The site on this putative non-specific serine/threonine protein kinase from Pentapetalae poses a mixed chemical problem. Leucine, isoleucine and phenylalanine side chains are spread over loops, a little helix and a short strand, interleaved with polar backbone groups. A binder has to cover the greasy surface without leaving those groups short of hydrogen bonds. All structures and binding effects described here come from computational prediction, and none from a laboratory measurement.

Target sequence: MAATCLTMAAPQTNITIYQYALLALKARITSDPRNLIFTNWSTTTPICNWVGVTCGARHLRAATLNLSYFGLACTIPPKLGNLSFLVDLDITNNNFHRFLPQELACLRRLKLISLGYNKFTGMFPA

Starting minibinder, 66 residues: MTEKRKPKPKIIISSKGGLEEATFSLTILVDNQKEFKKALEEFNKKVAEHDKLLRERERERERERE

In silico complex, binder last:
């Protein structure tokens, strides 16, 4: 189990933590009108081949998550903070809403987060 | 890039066409996790205050219909 920002190493399985973080995001999507995530983010393919995901050349872990202009209706899950190699997060021009989870502060390598043109004004569903 | 100072997170709320069209932007060069955590807290506080203003505007519209 991960601990703090909840890293707990199983002997050879730290990479599954990154897959689970992205699947947690996928589970938060209520609308994917271009059908880019629902069909492409499948456990049958490596996460480095998932649309919007770019991996670092050396460590081969998610370094960029760019979902800009996907039209997603979504919230950001706390588990997204487990993407410890992430440098860039771009969710510009979607329908992301509610608050940013504090677990994003666990992203020690993050240099850019871009949130423009979203719906972060909804504190609760009506 | 400018001077020798650490870049600070910037939270930008832009309201084109009124409160309902506000956008938020956060830009970070991260070498201080505590500062980033504070920026997230500030972002969420501003979102909550903005949402409160939107709800107050909607209540005013409802009263004006009566």
């Amino acid at each position: 189990m991960a601990a703090t920002c909840l890293t707990m190493a199983a002997p050879q399985t730290n990479i599954t933590i990154y897959q689970y973080a992205l699947l947690a995001l996928k589970a938060r999507i209520t609308s994917d009108p271009r059908n880019l995530i629902f069909t492409n983010w499948s456990t049958t393919t490596p996460i480095c081949n998932w649309v919007g995901v770019t991996c670092g050349a050396r460590h081969l872990r998610a370094a960029t998550l760019n979902l800009s202009y996907f039209g997603l209706a979504c919230t950001i899950p706390p588990k997204l903070g487990n993407l410890s190699f992430l440098v860039d997060l771009d969710i510009t021009n979607n329908n992301f809403h509610r608050f940013l989870p504090q677990e994003l502060a666990c992203l020690r390598r993050l240099k850019l987060i871009s949130l423009g043109y979203n719906k972060f004004t909804g504190m609760f569903p009506a | 890039m400018t001077e020798k100072r650490k870049p600070k997170p910037k939270i930008i709320i832009s309201s084109k066409g009124g409160l309902e069209e506000a956008t938020f932007s956060l830009t970070i060069l991260v070498d201080n996790q505590k500062e980033f955590k504070k920026a997230l807290e500030e972002f969420n506080k501003k979102v909550a205050e903005h949402d409160k203003l939107l709800r107050e505007r909607e209540r005013e519209r409802e009263r004006e219909r009566e």

The binder meets the target mainly through its second strand and first helix. The starting design is the current lead at the outset, and each variant is built on, and compared with, the lead of the moment.

The variant p.Lys37Asn + p.Leu40Lys is predicted to bind more weakly and is dropped. In the lead's helix, Lys37 rests on target Ala105, and Leu40 sits among target Leu100, Gln102, Leu104 and Ala105. The variant cannot be placed with confidence. Burying a charge among those leucines is a plausible cost, though the mutations are not separated.

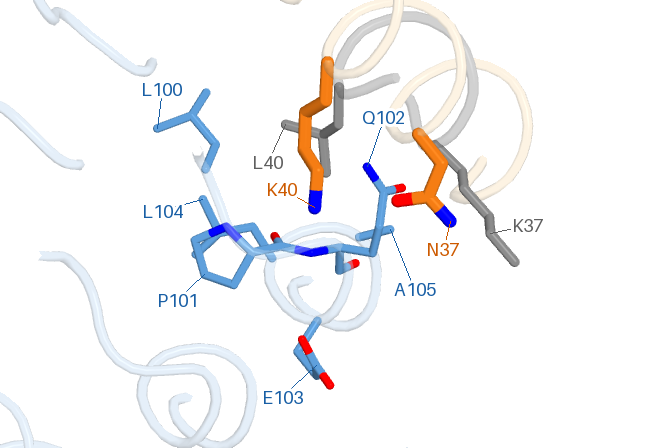
Binder p.Leu40Lys + p.Lys37Asn laid onto the earlier design's pose, with old side chains gray, new ones orange and target Leu100 through Ala105 blue. Here and below, any dashes link polar atoms that lie close in one sampled model; the text counts only contacts that most of the models share.

The calculation favors p.Ile28Met, which becomes the current lead. On the binder strand, Ile28 only grazes target Leu110, Lys111 and Leu112, whereas Met28 forms a backbone hydrogen bond with target Ile113. Elsewhere, binder Ala22 and Phe24 gain backbone bonds to target Thr121 and Phe120, respectively, and binder Thr23 meets target Lys119. The gains are mostly main-chain, so I infer that methionine lets the strand settle into better pairing.

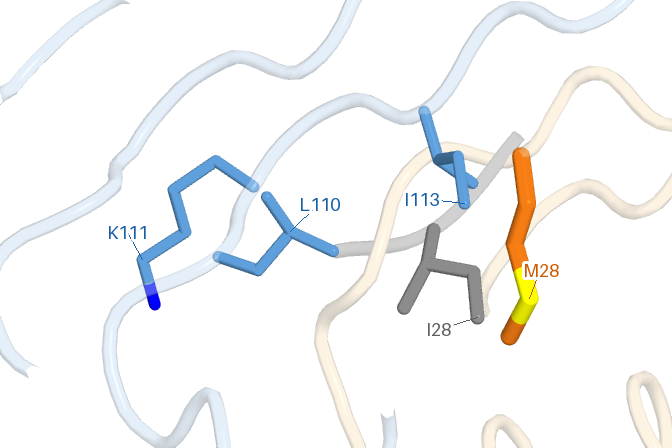
Binder p.Ile28Met beside target Leu110, Lys111 and Ile113.

Next, p.Thr27Tyr + p.His50Phe is computed to be unfavorable. In the lead, strand residue Thr27 brushes target Ile113 and Ser114, while helix residue His50 hydrogen-bonds to target Thr121. Phenylalanine cannot supply that side-chain bond, which may explain the loss, but without a reliable pose the tyrosine cannot be cleared.

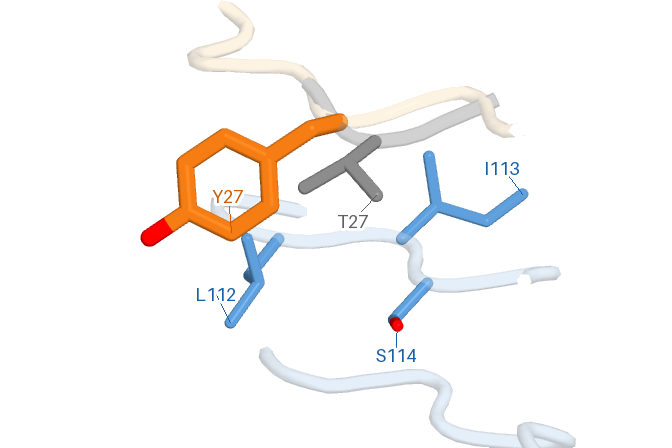
Binder p.Thr27Tyr near target Leu112, Ile113 and Ser114.

With p.Val47Ile + p.His50Phe, predicted binding weakens and the lead stands. Binder Val47, on the helix, lies against target Phe99, Phe120 and Thr121, beside the His50 hydrogen bond. The new contacts are uncertain, but suspicion falls on p.His50Phe, which this variant shares with the previous one.

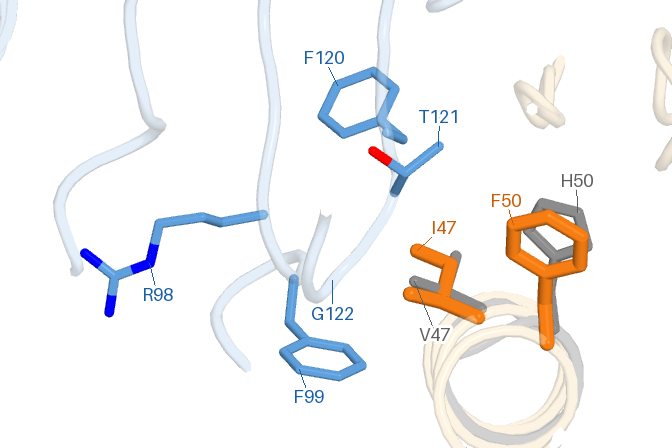
Binder p.Val47Ile + p.His50Phe with target Phe99, Phe120, Thr121 and Gly122.

The pair p.Phe24Leu + p.Leu54Val is disfavored by the calculation. The lead's Phe24 pairs its backbone with target Phe120, and its Leu54, far along the helix, touches target Met123. Both replacements are smaller and might loosen the packing, although no trustworthy pose shows this.

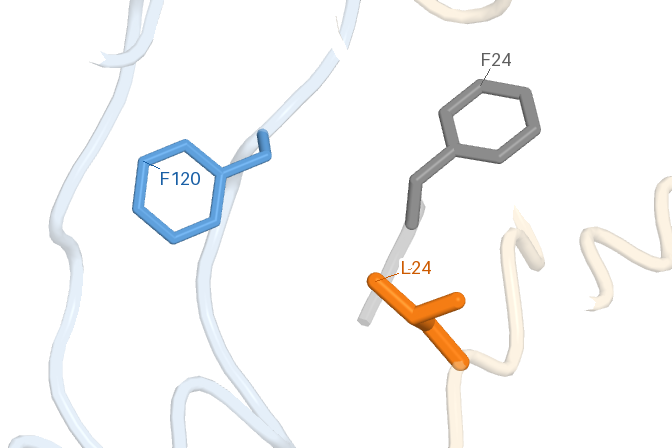
Binder p.Phe24Leu laid onto the earlier design's pose beside target Phe120.

The variant p.Ala22Tyr + p.Val47Asn is predicted to bind more weakly, and its placement is unresolved. Binder Ala22, in a loop, makes a backbone hydrogen bond to target Thr121, and tyrosine might crowd that approach. Asparagine, meanwhile, puts a polar amide where Val47 meets the rings of target Phe99 and Phe120. Either could be responsible.

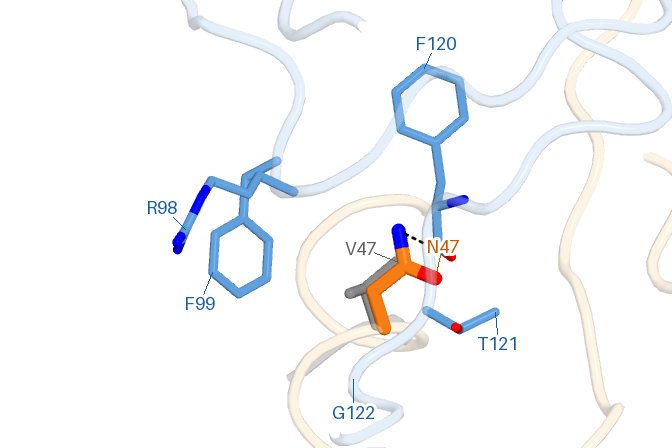
Binder p.Val47Asn near target Phe99, Phe120 and Thr121.

The calculation disfavors p.Glu41Asp + p.Phe43Leu. On the binder helix, Glu41 scarcely reaches target Gln102, while Phe43 presses against target Leu100 and Phe120. Removing an aromatic ring from that hydrophobic cluster seems the likelier cost, but I am reasoning from the lead alone, since the variant has no dependable geometry.

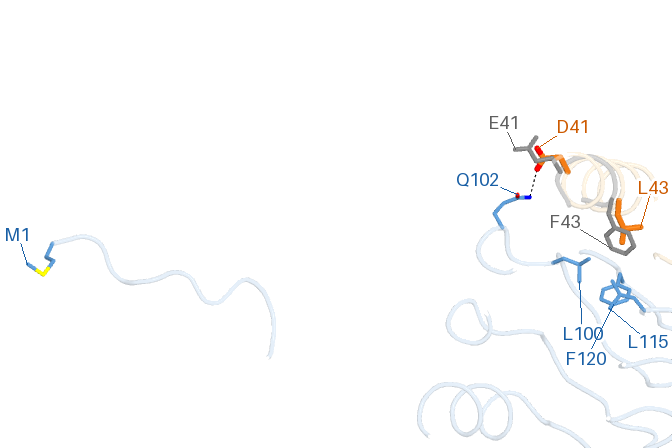
Binder p.Phe43Leu + p.Glu41Asp with target Leu100, Gln102, Leu115 and Phe120.

The pair p.Thr27Phe + p.Leu40Ile is predicted to bind more tightly, and both mutations enter the current lead. Binder Phe27 lies against target Ser114, which threonine hardly reaches. Binder Ile40 keeps leucine's contacts with target Leu100, Leu104 and Ala105 and adds Gln102. A broader side chain on the strand and a reshaped hydrophobe on the helix may each help, and their shares are unknown.

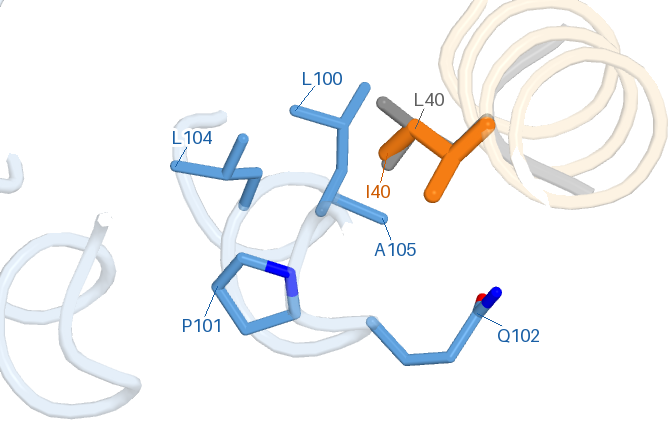
Binder p.Leu40Ile among target Leu100, Gln102, Leu104 and Ala105.

Next, p.Phe27Met + p.Asn44Trp is computed to be strongly unfavorable. In the lead's helix, Asn44 nestles against target Phe99 and Leu100 and hydrogen-bonds to the Leu100 backbone. A bulky indole is unlikely to reproduce that small amide's geometry, and methionine also removes the ring lying on target Ser114. No convincing pose emerges to distinguish these explanations.

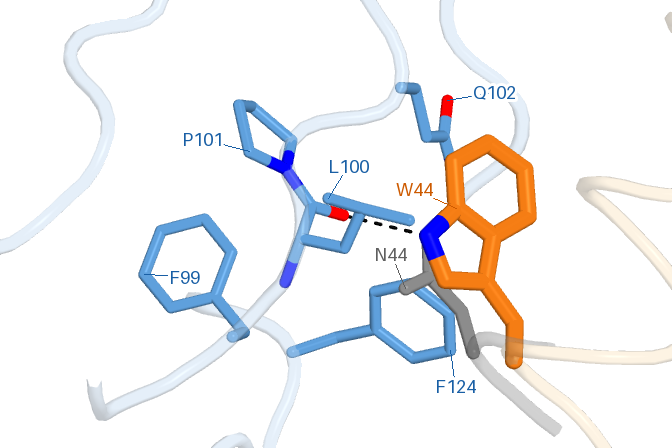
Binder p.Asn44Trp near target Phe99, Leu100, Pro101, Gln102 and Phe124.

The variant p.Val47Ile + p.Ala48Tyr is favored by the calculation and takes over as the current lead. Binder Ile47 retains target Phe99 and Phe120 but gives up valine's contacts with Thr121 and Phe124. Its helix neighbor Tyr48 touches target Phe99, as alanine does. The larger side chains may cover Phe99 more fully, though neither gains a new partner. Isoleucine's acceptance here also strengthens the case against p.His50Phe.

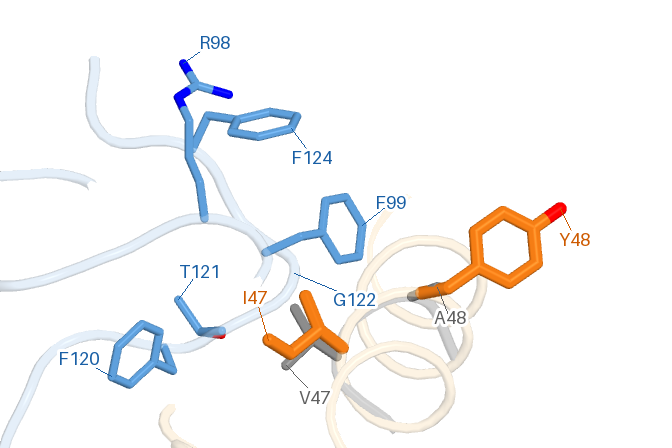
Binder p.Val47Ile + p.Ala48Tyr with target Phe99, Phe120, Thr121 and Phe124.

With p.Gly18Ser, predicted binding is essentially unchanged, and the lead keeps glycine. Neither residue makes lasting contact with the target from this binder loop, so the added hydroxyl presumably has little to offer.

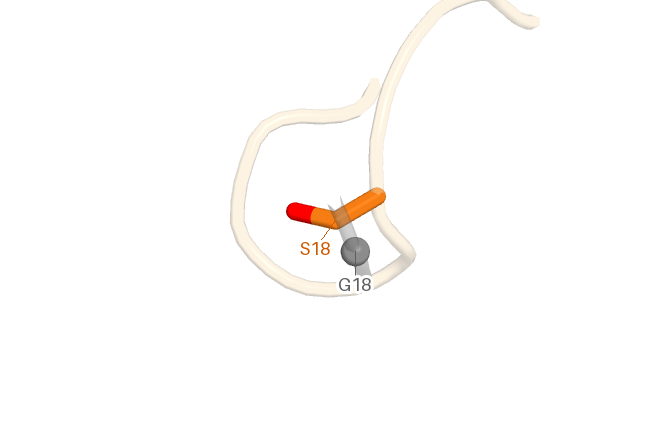
Binder p.Gly18Ser, with no target residue close enough to draw.

The mutation p.Phe36Trp is computed to be about neutral and is not retained. Binder Phe36, on the helix, sits against target Leu104, Ala105, Leu110 and Ile113. Tryptophan keeps these partners and adds a hydrogen bond to the Leu104 backbone. That bond may merely repay the cost of stripping water from the groups involved.

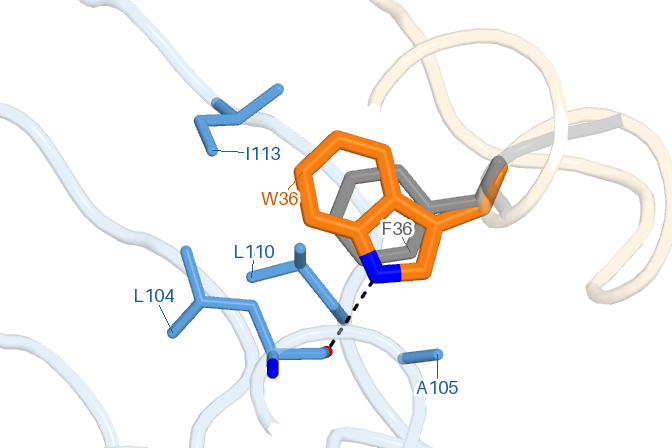
Binder p.Phe36Trp among target Leu104, Ala105, Leu110 and Ile113.

The pair p.Phe24Val + p.Ser25Asn is predicted to bind more weakly. Binder Val24 preserves the backbone bond with target Phe120 but loses phenylalanine's packing against Thr121. Where binder Ser25 only skims target Leu115, Gly116 and Tyr117, asparagine contacts Gly116 and hydrogen-bonds to the Tyr117 backbone. Binder Phe43 also gains target Leu115. The missing ring may outweigh these additions, but this pair alone cannot establish that.

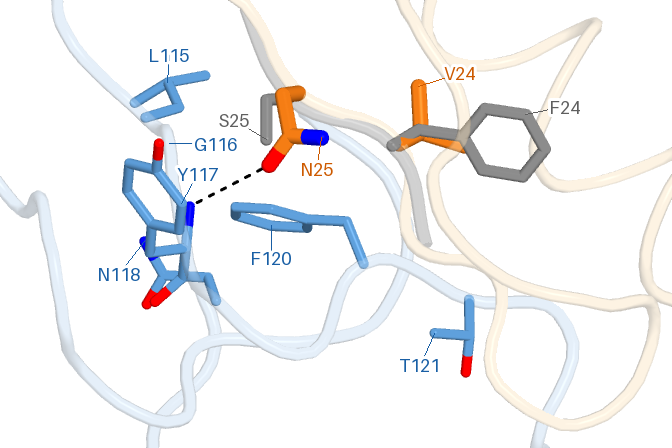
Binder p.Ser25Asn + p.Phe24Val with target Leu115, Gly116, Tyr117, Phe120 and Thr121.

Next, p.Glu21Asp + p.Asp51Ser is computed to be favorable and becomes the current lead. Binder loop position 21 has no persistent target contact either way, and helix position 51 touches target Gly122 before and after. Binder Ile47 picks up target Phe124, while binder Leu29 loses target Leu112. Removing a carboxylate near a nonpolar surface might help, but the contacts do not clearly explain the gain.

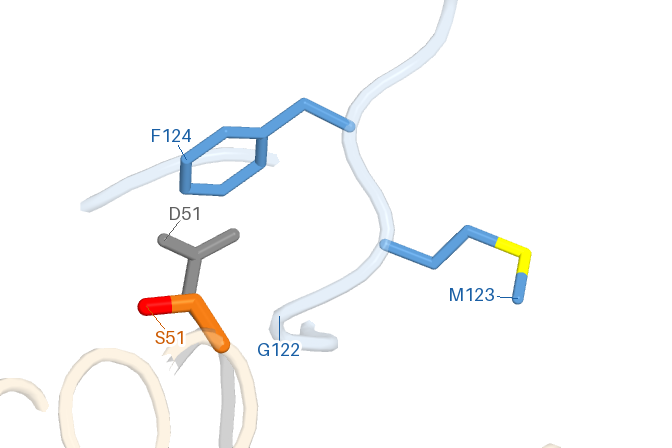
Binder p.Asp51Ser beside target Gly122, Met123 and Phe124.

The variant p.Phe36Trp + p.Leu54Val is predicted to bind about as tightly as the lead, which stays. Binder Trp36 again adds its bond to the target Leu104 backbone, while Val54 keeps only a trace of leucine's contact with target Gly122 and Met123, just brushing the latter. Binder Leu29 regains target Leu112, and binder Gln33 bonds to the target Arg108 backbone. Unless gains and losses cancel, valine is tolerated at 54, which points to p.Phe24Leu as the liability in their earlier pairing.

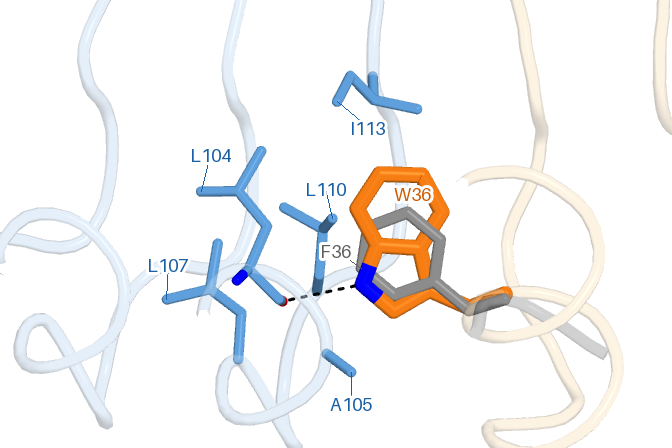
Binder p.Phe36Trp with target Leu104, Ala105, Leu107, Leu110 and Ile113.

On its own, p.Phe24Val is predicted to bind far more weakly. The backbone bond to target Phe120 survives, but the packing against Thr121 goes. Binder Ala22 and His50 also lose their hydrogen bonds to Thr121, and Ile47 loses target Phe124, although Leu29 recovers target Leu112. Here the effect belongs to a single mutation, and I infer that the ring helps organize the interface around target Thr121.

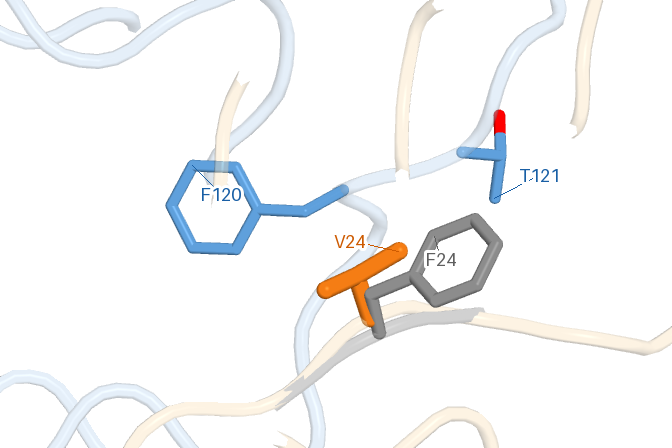
Binder p.Phe24Val beside target Phe120 and Thr121.

The best design overall carries p.Glu21Asp + p.Thr27Phe + p.Ile28Met + p.Leu40Ile + p.Val47Ile + p.Ala48Tyr + p.Asp51Ser. The calculation favors it over the start by a wide margin and models its interface with confidence.

Final sequence: MTEKRKPKPKIIISSKGGLEDATFSLFMLVDNQKEFKKAIEEFNKKIYEHSKLLRERERERERERE

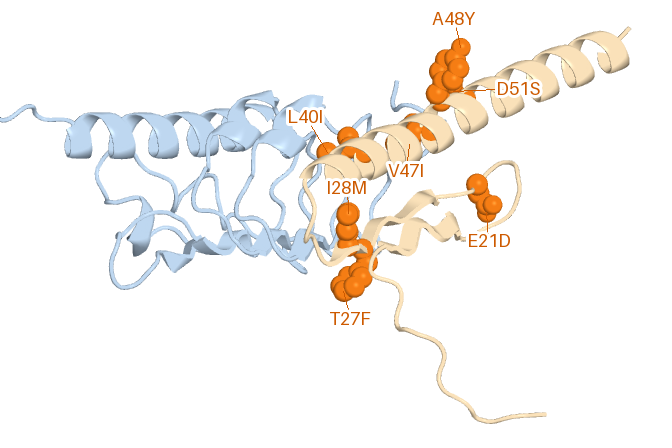
The whole final complex, with the target pale blue, the binder pale orange and side chains that differ from the start as orange spheres.

For this target, the predictions favor a strand that pairs with the target backbone alongside a helix that covers the hydrophobic surface. Binder Phe24, Leu26, Met28 and the adjoining loop's Val30 bond, main chain to main chain, with target Phe120, Leu115, Ile113 and Lys111, respectively. The clearest side-chain preferences are methionine over isoleucine at 28 and phenylalanine over valine at 24.

On the binder helix, the predictions favor an aromatic residue at 36 and a branched hydrophobe at 40 over target Leu104 and Ala105, and nonpolar bulk at 43, 47 and 48 around target Phe99, Leu100 and Phe120. Binder Asn44 and His50 supply polar links to target Leu100 and Thr121, and the favored design has a ring at 27 and a small neutral residue at 51. Apart from position 36, these preferences rest on paired mutations and are less certain.

The predictions argue most firmly against shrinking binder Phe24, and more tentatively against a charge at 40, a smaller residue at 43, bulk at 44, a polar group at 47 or a side chain at 50 that cannot hydrogen-bond.